Researcher: The target is the outer membrane lipoprotein carrier protein LolA, from Myxococcota: MNAKLSRRALISSGAAGLGILALALTGRAAPAAPVDRAARRLANRLELWRTFASKSHNLLARYTSTRTSPLLVEELVESGSLAFVAPGTLVLRDDGVTGSTTRIEPGAVAIVPNDPSLPRRALPQRDEAPALRWLADHLVACLAPGDGAALTADARVEVPRGSTPRLSLMPPRDSAARALIRSVTLTFDQVGGAVIRIEIAESDGGSFTLKISDHRQEVEPEMLARVLQ

The starting nanobody is: EVQLVESGGGLVQAGGSLRLSCAASGFTYSFYSMGWYRQAPGKQRVVVASIFPFGGDYYPDSVKGRFTISRDNAKNTVYLQMNSLKPEDTAVYYCAKGSKTDDGPVHWGQGTQVTVSS

Computed backbone of the complex, before any changes:
């Protein structure tokens, strides 16, 4: 007998039913609440993420980035190399001399033209721009080793349904970061758990998406040096 | 209410420079994409510079290296520095803010005329 348990009844269990099983069917703990199921999905997704991230004391990868904006007729597409070094250095270096290098470090963010003859662009200071701090912290956290606490900190978290493993992070409703960031959605490789896509949805309707590939962990420092410089 | 007010236009000889300013109110522009467009007589408005929420910028090839967008967060002002001006840069220049609102995806200022003489 397979317990029969569509399941409201058995209990009653009553059952008392002695032999049991019906709803041992009857003696069971109450079914998990919907909140508990959502918590289990999050835990499973963080475990998938951790499978890869636990070894990412450094990371070297390739990327393609796509910028959309209400100000643009067409998407802007760039490609480049990504380097991460724990505890919190992330560099995105565009391939082309006409591109830029984005550097995120503890307490600082800079975007520097690859052409040294061009002036640096001004950014808000990280501490003066809650949205910039929120974004930088979560971009670092999704690539860094950890237990998921930093990744989900100061965020409403959802695990979207579907065949592709994702995690959505949103600034809290009353956060100043919400003025700029609608969401950050991570896509994971189903087998290894590497972050293969980061989509930043902006409150003005624009977006910035990184598609990440060719992940290498635990690489020799000289392999990172060209990206990190 | 979002308001964008351009200034700094005028008449300049070819090879000269101008700096346009866009004073913004009703939002903190450092959180939104901002841009400069221009419209020559009989032509459509086209983008000549954009700056995005987390840095990054865009310039079409026709102005790349000559035009620079920047912002001053303390003054809520975005600038367009225009160098090595050419007669074909003659246009009305508009400040723009990205937005998904009932008015459409972009808010515009009133424009400022730039005239580059030979």
């Amino acid at each position: 007998m397979n317990a029969k348990l569509s399941r409201r009844a058995l209990i009653s269990s009553g059952a008392a039913g002695l032999g049991i099983l019906a709803l041992a069917l009857t003696g069971r703990a109450a079914p998990a609440a919907p909140v508990d199921r959502a918590a289990r999905r999050l835990a499973n997704r963080l475990e998938l993420w951790r499978t890869f991230a636990s070894k990412s004391h450094n990371l070297l990868a390739r990327y393609t980035s796509t910028r959309t904006s209400p100000l643009l007729v067409e998407e802007l597409v760039e490609s480049g190399s990504l380097a991460f070094v724990a505890p919190g250095t992330l560099v995105l270096r565009d391939d082309g001399v006409t591109g830029s290098t984005t550097r995120i470090e503890p307490g600082a963010v800079a975007i520097v033209p690859n052409d040294p003859s061009l002036p640096r662009r001004a950014l808000p200071q990280r501490d003066e721009a809650p949205a910039l701090r929120w974004l930088a912290d979560h971009l670092v956290a999704c690539l860094a080793p950890g237990d998921g606490a930093a990744l989900t900190a100061d965020a409403r978290v959802e695990v979207p349904r579907g065949s592709t493993p994702r995690l959505s992070l949103m600034p809290p409703r009353d956060s100043a970061a919400r003025a700029l960031i609608r969401s950050v959605t991570l896509t994971f490789d189903q087998v290894g758990g590497a972050v293969i896509r980061i989509e930043i949805a902006e409150s003005d309707g624009g977006s910035f998406t990184l598609k990440i590939s060719d992940h290498r962990q635990e690489v020799e420092p000289e392999m990172l040096a060209r990206v990190l410089q | 209410e979002v308001q964008l007010v351009e200034s700094g236009g005028g008449l300049v000889q070819a090879g000269g420079s101008l700096r346009l300013s866009c004073a913004a109110s009703g939002f903190t522009y450092s959180f939104y994409s901002m841009g400069w467009y221009r419209q020559a007589p009989g032509k459509q408005r086209v983008v000549v510079a954009s700056i995005f929420p987390f840095g990054g910028d865009y310039y079409p090839d026709s102005v790349k290296g000559r035009f620079t967008i920047s912002r001053d967060n303390a003054k809520n002002t975005v600038y367009l520095q225009m160098n090595s001006l050419k007669p074909e840069d003659t246009a009305v220049y508009y400040c723009a803010k990205g937005s998904k609102t009932d008015d459409g995806p972009v808010h515009w200022g009133q424009g400022t005329q730039v005239t580059v003489s030979s």

Modeller: Every structure and binding outcome here is computed rather than measured.

Researcher: What happens with the binder replacements Gly56→Ala and Tyr58→His, in CDR2?

Modeller: Numbering each chain sequentially, Gly56 grazes target Ile111 and Arg121, while Tyr58 rests against target Leu72 and Leu76. The pair comes out ahead in the prediction and is carried forward. Ala56 brushes target Ser100, His58 keeps only Leu76, and binder Phe54 changes partners, gaining target Arg67, Thr102 and Phe208. The loop may settle differently, though this step cannot separate the replacements.

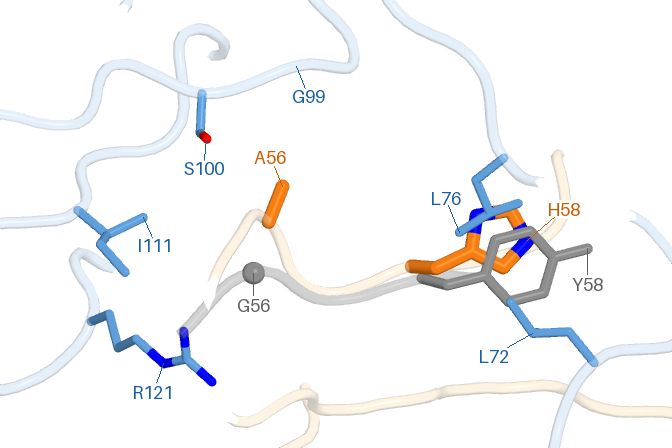
Gly56→Ala and Tyr58→His near target Leu72, Leu76 and Ser100, with old side chains gray, new ones orange and target residues blue. These views use one predicted model apiece and draw its polar contacts as dashes; the text counts only contacts that most of the models share.

Researcher: And Ser50→Arg with Asp57→Thr, also in CDR2?

Modeller: Ser50 lightly touches target Leu72, and Asp57 forms a salt bridge with target Arg121. The calculation strongly disfavors this pair against the best design so far. No reliable pose emerges, so contacts cannot explain it, but a long, charged arginine may fit poorly beside that leucine.

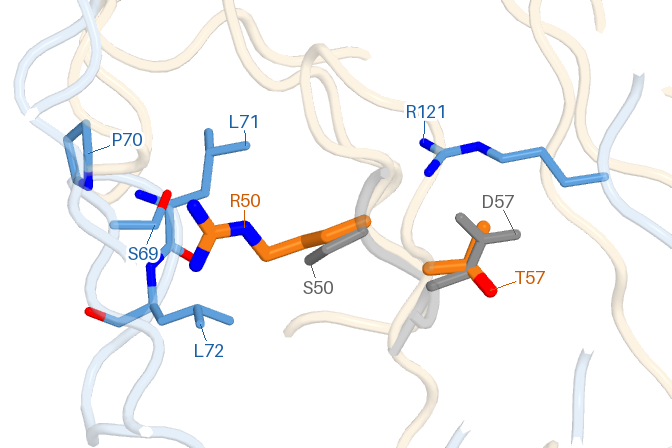
Ser50→Arg and Asp57→Thr laid onto the earlier pose, near target Leu72 and Arg121.

Researcher: What about Tyr29→Arg in CDR1 with Phe52→Ile in CDR2?

Modeller: Tyr29 has no steady partner, whereas Phe52 lies against target Arg67, Ser69, Leu72 and Leu76. Predicted binding is reduced, and neither is kept. Arg29 hydrogen-bonds to the backbone of target Ala179. Ile52 retains a backbone bond to target Arg121 but packs only against Arg67, suggesting that it cannot cover the surface the ring does.

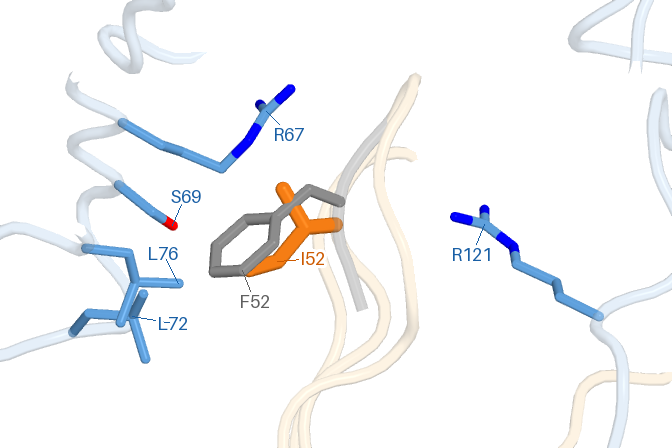
Phe52→Ile among target Arg67, Ser69, Leu72 and Leu76.

Researcher: How does Phe31→Ala in CDR1 fare?

Modeller: Phe31 contacts target Asp127 and Leu180. The replacement is predicted to be about neutral and is not adopted. Ala31 makes only glancing contacts, but the pose shifts: binder Ser30 hydrogen-bonds to Asp127, and binder Phe54 reaches target Ala131 and Leu132. These gains may offset the missing ring.

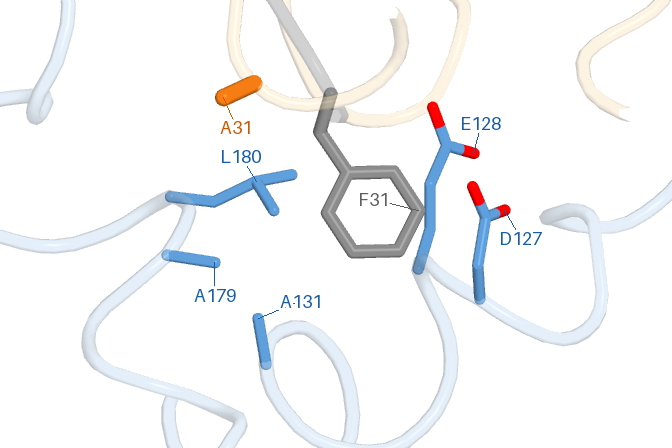
Phe31→Ala near target Asp127, Ala179 and Leu180.

Researcher: What does His58→Tyr do?

Modeller: His58 touches only target Leu76. The modelled interface improves, making this the best design so far. Tyr58 again spans target Leu72 and Leu76, probably because its larger ring suits that hydrophobic patch. Only Gly56→Ala now differs from the start, so the alanine is itself predicted to be beneficial.

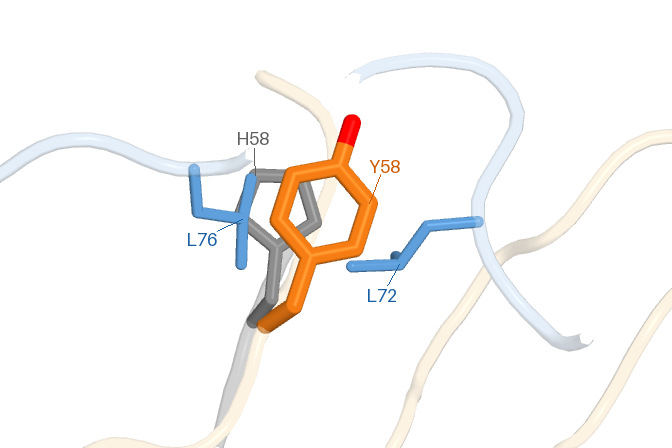
His58→Tyr beside target Leu72 and Leu76.

Researcher: And Gly35→Val, at the end of CDR1?

Modeller: Gly35 just reaches target Leu71. This variant comes out far behind in the prediction. Val35 packs against Leu71, but binder framework residue Tyr37 no longer does. The glycine may leave room for that leucine to sit against the framework.

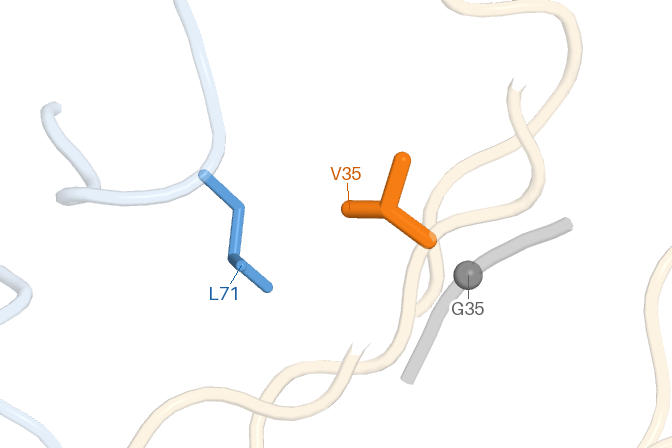
Gly35→Val beside target Leu71.

Researcher: In CDR3, what follows from Gly98→Glu with Ser99→Thr?

Modeller: Both original residues skim target Pro70 and Asp204, and Gly98 also brushes Leu71. Predicted binding is greatly reduced. There is no dependable pose to read, though glutamate could crowd this spot or be repelled by Asp204.

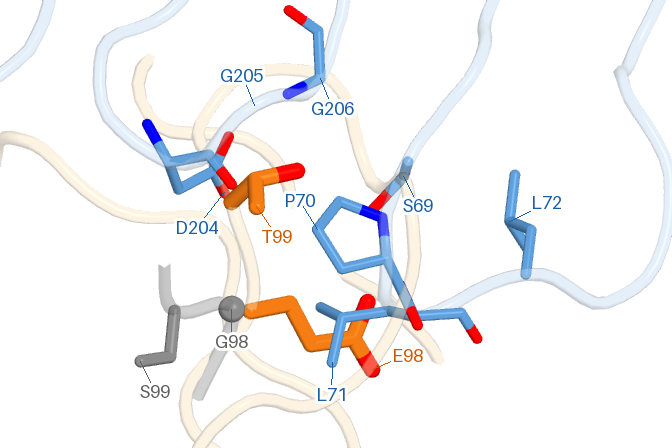
Gly98→Glu and Ser99→Thr laid onto the earlier pose, near target Pro70, Leu71 and Asp204.

Researcher: What about Phe31→His?

Modeller: In the best design so far, Phe31 lies against target Pro124, Ala129, Leu132 and Leu180. Histidine is strongly disfavored by the calculation. The pose shifts, and His31 packs only against target Ala179. Since alanine is tolerated in a closely related design, a polar ring among nonpolar neighbours is a likelier problem than lost bulk.

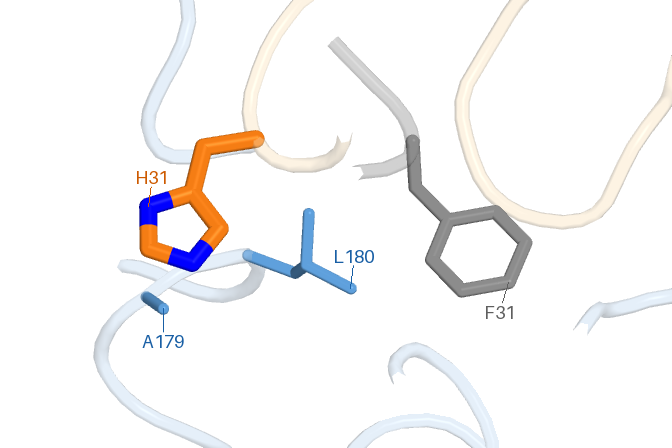
Phe31→His near target Ala179 and Leu180, with the old binder laid onto the new pose.

Researcher: How do Phe52→Leu and Phe54→Arg fare together?

Modeller: Phe52 covers target Arg67, Ser69, Leu72 and Leu76, while Phe54 nestles among target Leu92, Thr102, Leu135, Leu139 and Phe208. The pair is predicted to be highly deleterious. The binder cannot be placed with confidence. Burying a charge in such oily surroundings is a plausible cost, but either replacement could contribute.

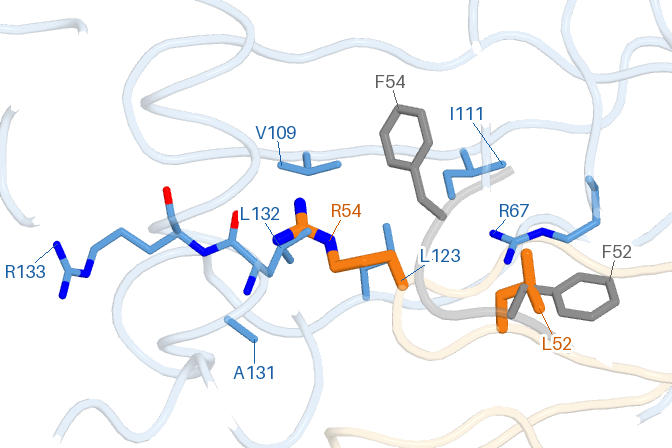
Phe52→Leu and Phe54→Arg laid onto the earlier pose, near target Arg67, Ile111 and Leu132.

Researcher: And Phe31→Val with Phe52→Met?

Modeller: Phe31 occupies the patch around target Leu132 and Leu180, and Phe52 reaches from target Arg67 to Leu72 and Leu76. The modelled interface deteriorates sharply. In a shifted pose, Val31 contacts target Ala179 and Leu180, while Met52 keeps Arg67 and Ser69 but misses the leucines. As with isoleucine, losing the ring's breadth at 52 may matter, although its share is not isolated.

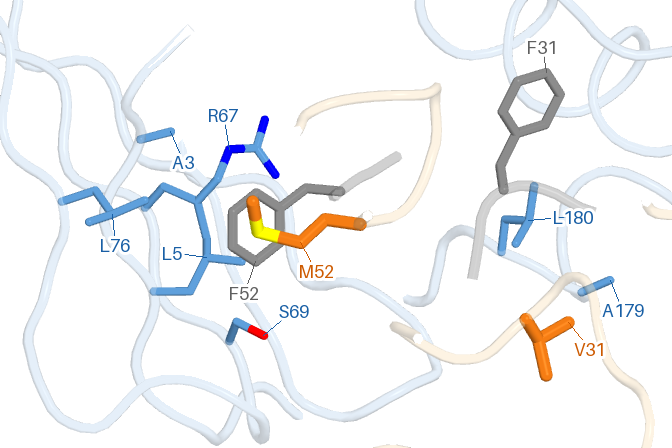
Phe31→Val and Phe52→Met with target Arg67, Ser69, Ala179 and Leu180.

Researcher: What happens with Tyr32→Gly in CDR1 and Asp57→Leu in CDR2?

Modeller: Tyr32 rests on target Ala179 and Leu180, and Asp57 pairs with the charge of target Arg121. This step is favored by the calculation, and both replacements are carried forward. Gly32 makes little contact, while Leu57 lies along target Arg120 and Arg121, presumably against their hydrocarbon stems. The pose shifts, binder Ser33 gains hydrogen bonds to target Asp204, and binder Phe31 leaves target Leu132 and Leu180. Removing the tyrosine may permit this seating, but neither replacement can be credited alone.

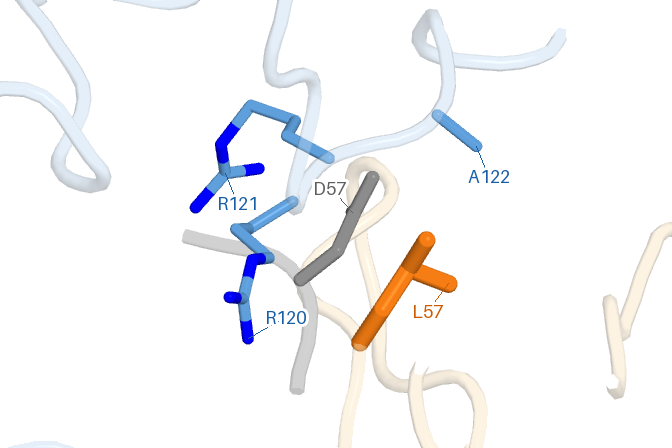
Asp57→Leu beside target Arg120, Arg121 and Ala122.

Researcher: What about Phe54→Tyr with Gly55→Leu, in CDR2?

Modeller: Phe54 now sits among target Glu128, Ala131, Leu132, Leu180 and Ile181, and Gly55 shares a backbone hydrogen bond with target Ala122. The variant falls far behind in the prediction. Tyr54 contacts target Leu135 and Ile181 and hydrogen-bonds to Glu202, while Leu55 meets target Leu123 without the Ala122 bond. The hydroxyl may redirect the ring, or the loop may need glycine's flexibility.

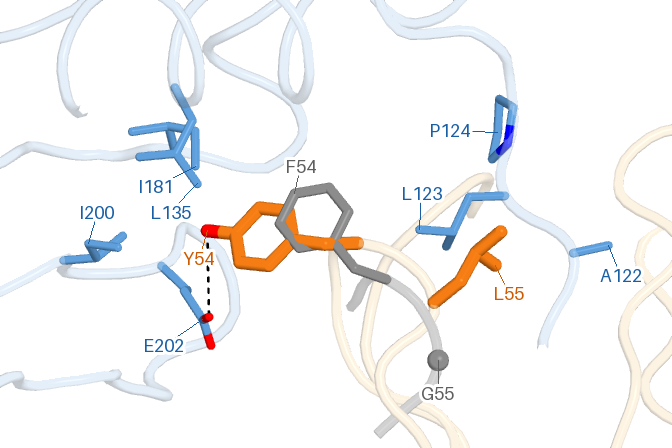
Phe54→Tyr and Gly55→Leu near target Ala122, Leu123, Leu135 and Glu202.

Researcher: How does Ser33→Met in CDR1 fare?

Modeller: Ser33 hydrogen-bonds to target Asp204 through both backbone and side chain. Predicted binding is much reduced. Met33 keeps the backbone bond and packs against target Ser69 and Leu71, but that apparently cannot make up for a small hydroxyl matched to the carboxylate.

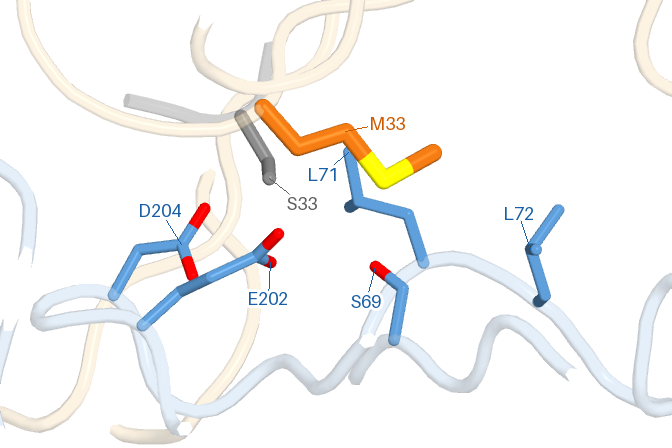
Ser33→Met near target Ser69, Leu71 and Asp204.

Researcher: And Gly35→Tyr together with Gly98→Val?

Modeller: Both glycines graze target Leu71, and Gly98 also approaches Asp204. The calculation heavily disfavors the pair. Tyr35 hydrogen-bonds to target Ser69 and contacts Leu71 and Leu72, while Val98 meets target Pro70 and Leu71. However, the pose shifts and CDR2 loses its contacts with target Arg120 and Ala122, suggesting that bulk here unseats the binder elsewhere.

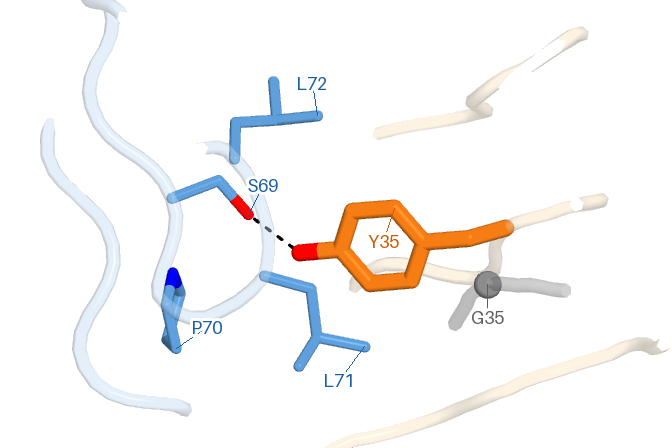
Gly35→Tyr beside target Ser69, Leu71 and Leu72.

Researcher: What comes of Leu57→Tyr in CDR2 with Ala96→Ile in CDR3?

Modeller: Leu57 lies against target Arg120 and Arg121, and Ala96 brushes target Leu71. The modelled interface deteriorates, so neither is kept. Tyr57 retains only Arg121, and Ile96 packs against Leu71 while binder Tyr37 loses that packing. This resembles Val35 and may again reflect crowding, though the replacements are not separated.

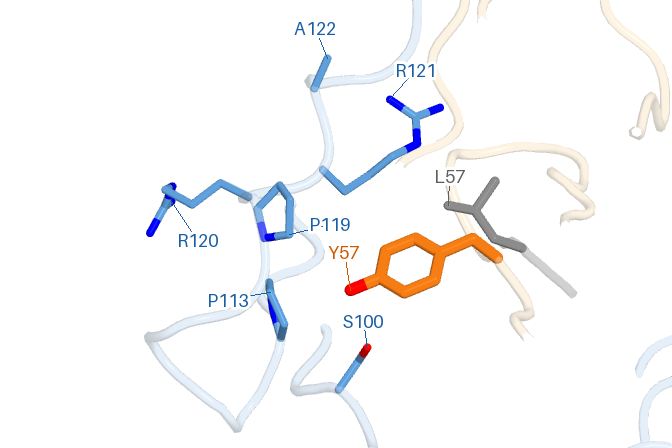
Leu57→Tyr near target Arg120, Arg121 and Ala122.

Researcher: What does Gly98→Glu do alone?

Modeller: Gly98 lightly touches target Leu71 and Asp204. The replacement is predicted to be strongly deleterious, with no trustworthy pose. Glutamate is therefore disruptive without Ser99→Thr. Charge repulsion may contribute, but lack of space would also fit the variant containing Val98.

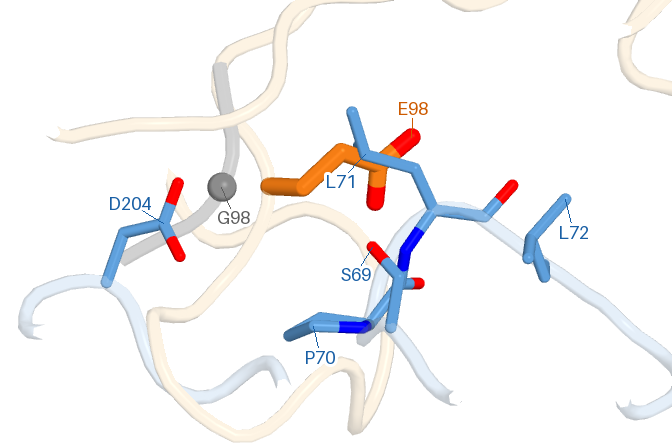
Gly98→Glu laid onto the earlier pose, near target Leu71 and Asp204.

Researcher: Which design is best overall?

Modeller: The one carrying Tyr32→Gly, Gly56→Ala and Asp57→Leu comes out far ahead of the start in the prediction, with a confidently modelled interface. Its sequence is: EVQLVESGGGLVQAGGSLRLSCAASGFTYSFGSMGWYRQAPGKQRVVVASIFPFGALYYPDSVKGRFTISRDNAKNTVYLQMNSLKPEDTAVYYCAKGSKTDDGPVHWGQGTQVTVSS

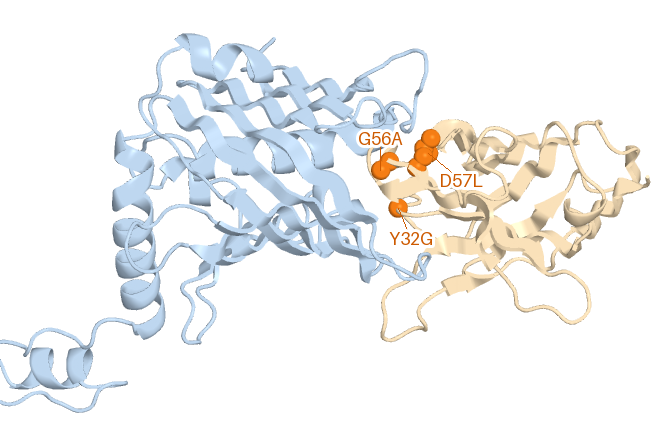
The whole final complex, with the target pale blue, the binder pale orange and side chains that differ from the start as orange spheres.

Researcher: What does this target want from a binder?

Modeller: The predictions favor aromatic rings in CDR2: Phe52 against target Arg67, Ser69 and Leu72, Phe54 among target Leu132, Leu180 and Ile181, and Tyr58 across target Leu72 and Leu76. They also favor alanine at 56, a small hydroxyl at 33 for target Asp204, and Gly32 combined with Leu57, which lies along target Arg120 and Arg121. Binder Tyr37 and Val106 hold target Leu71, and binder Gly55 bonds to the backbone of target Ala122.

The calculations disfavor bulk at binder positions 35 and 98, and possibly 96, as well as methionine at 33 and, in the earlier pose, histidine at 31. Variants replacing Phe52 or Phe54 also fall behind, although always with another replacement present. Above all, the predictions favor leaving room around target Leu71, even where a larger side chain would add contacts.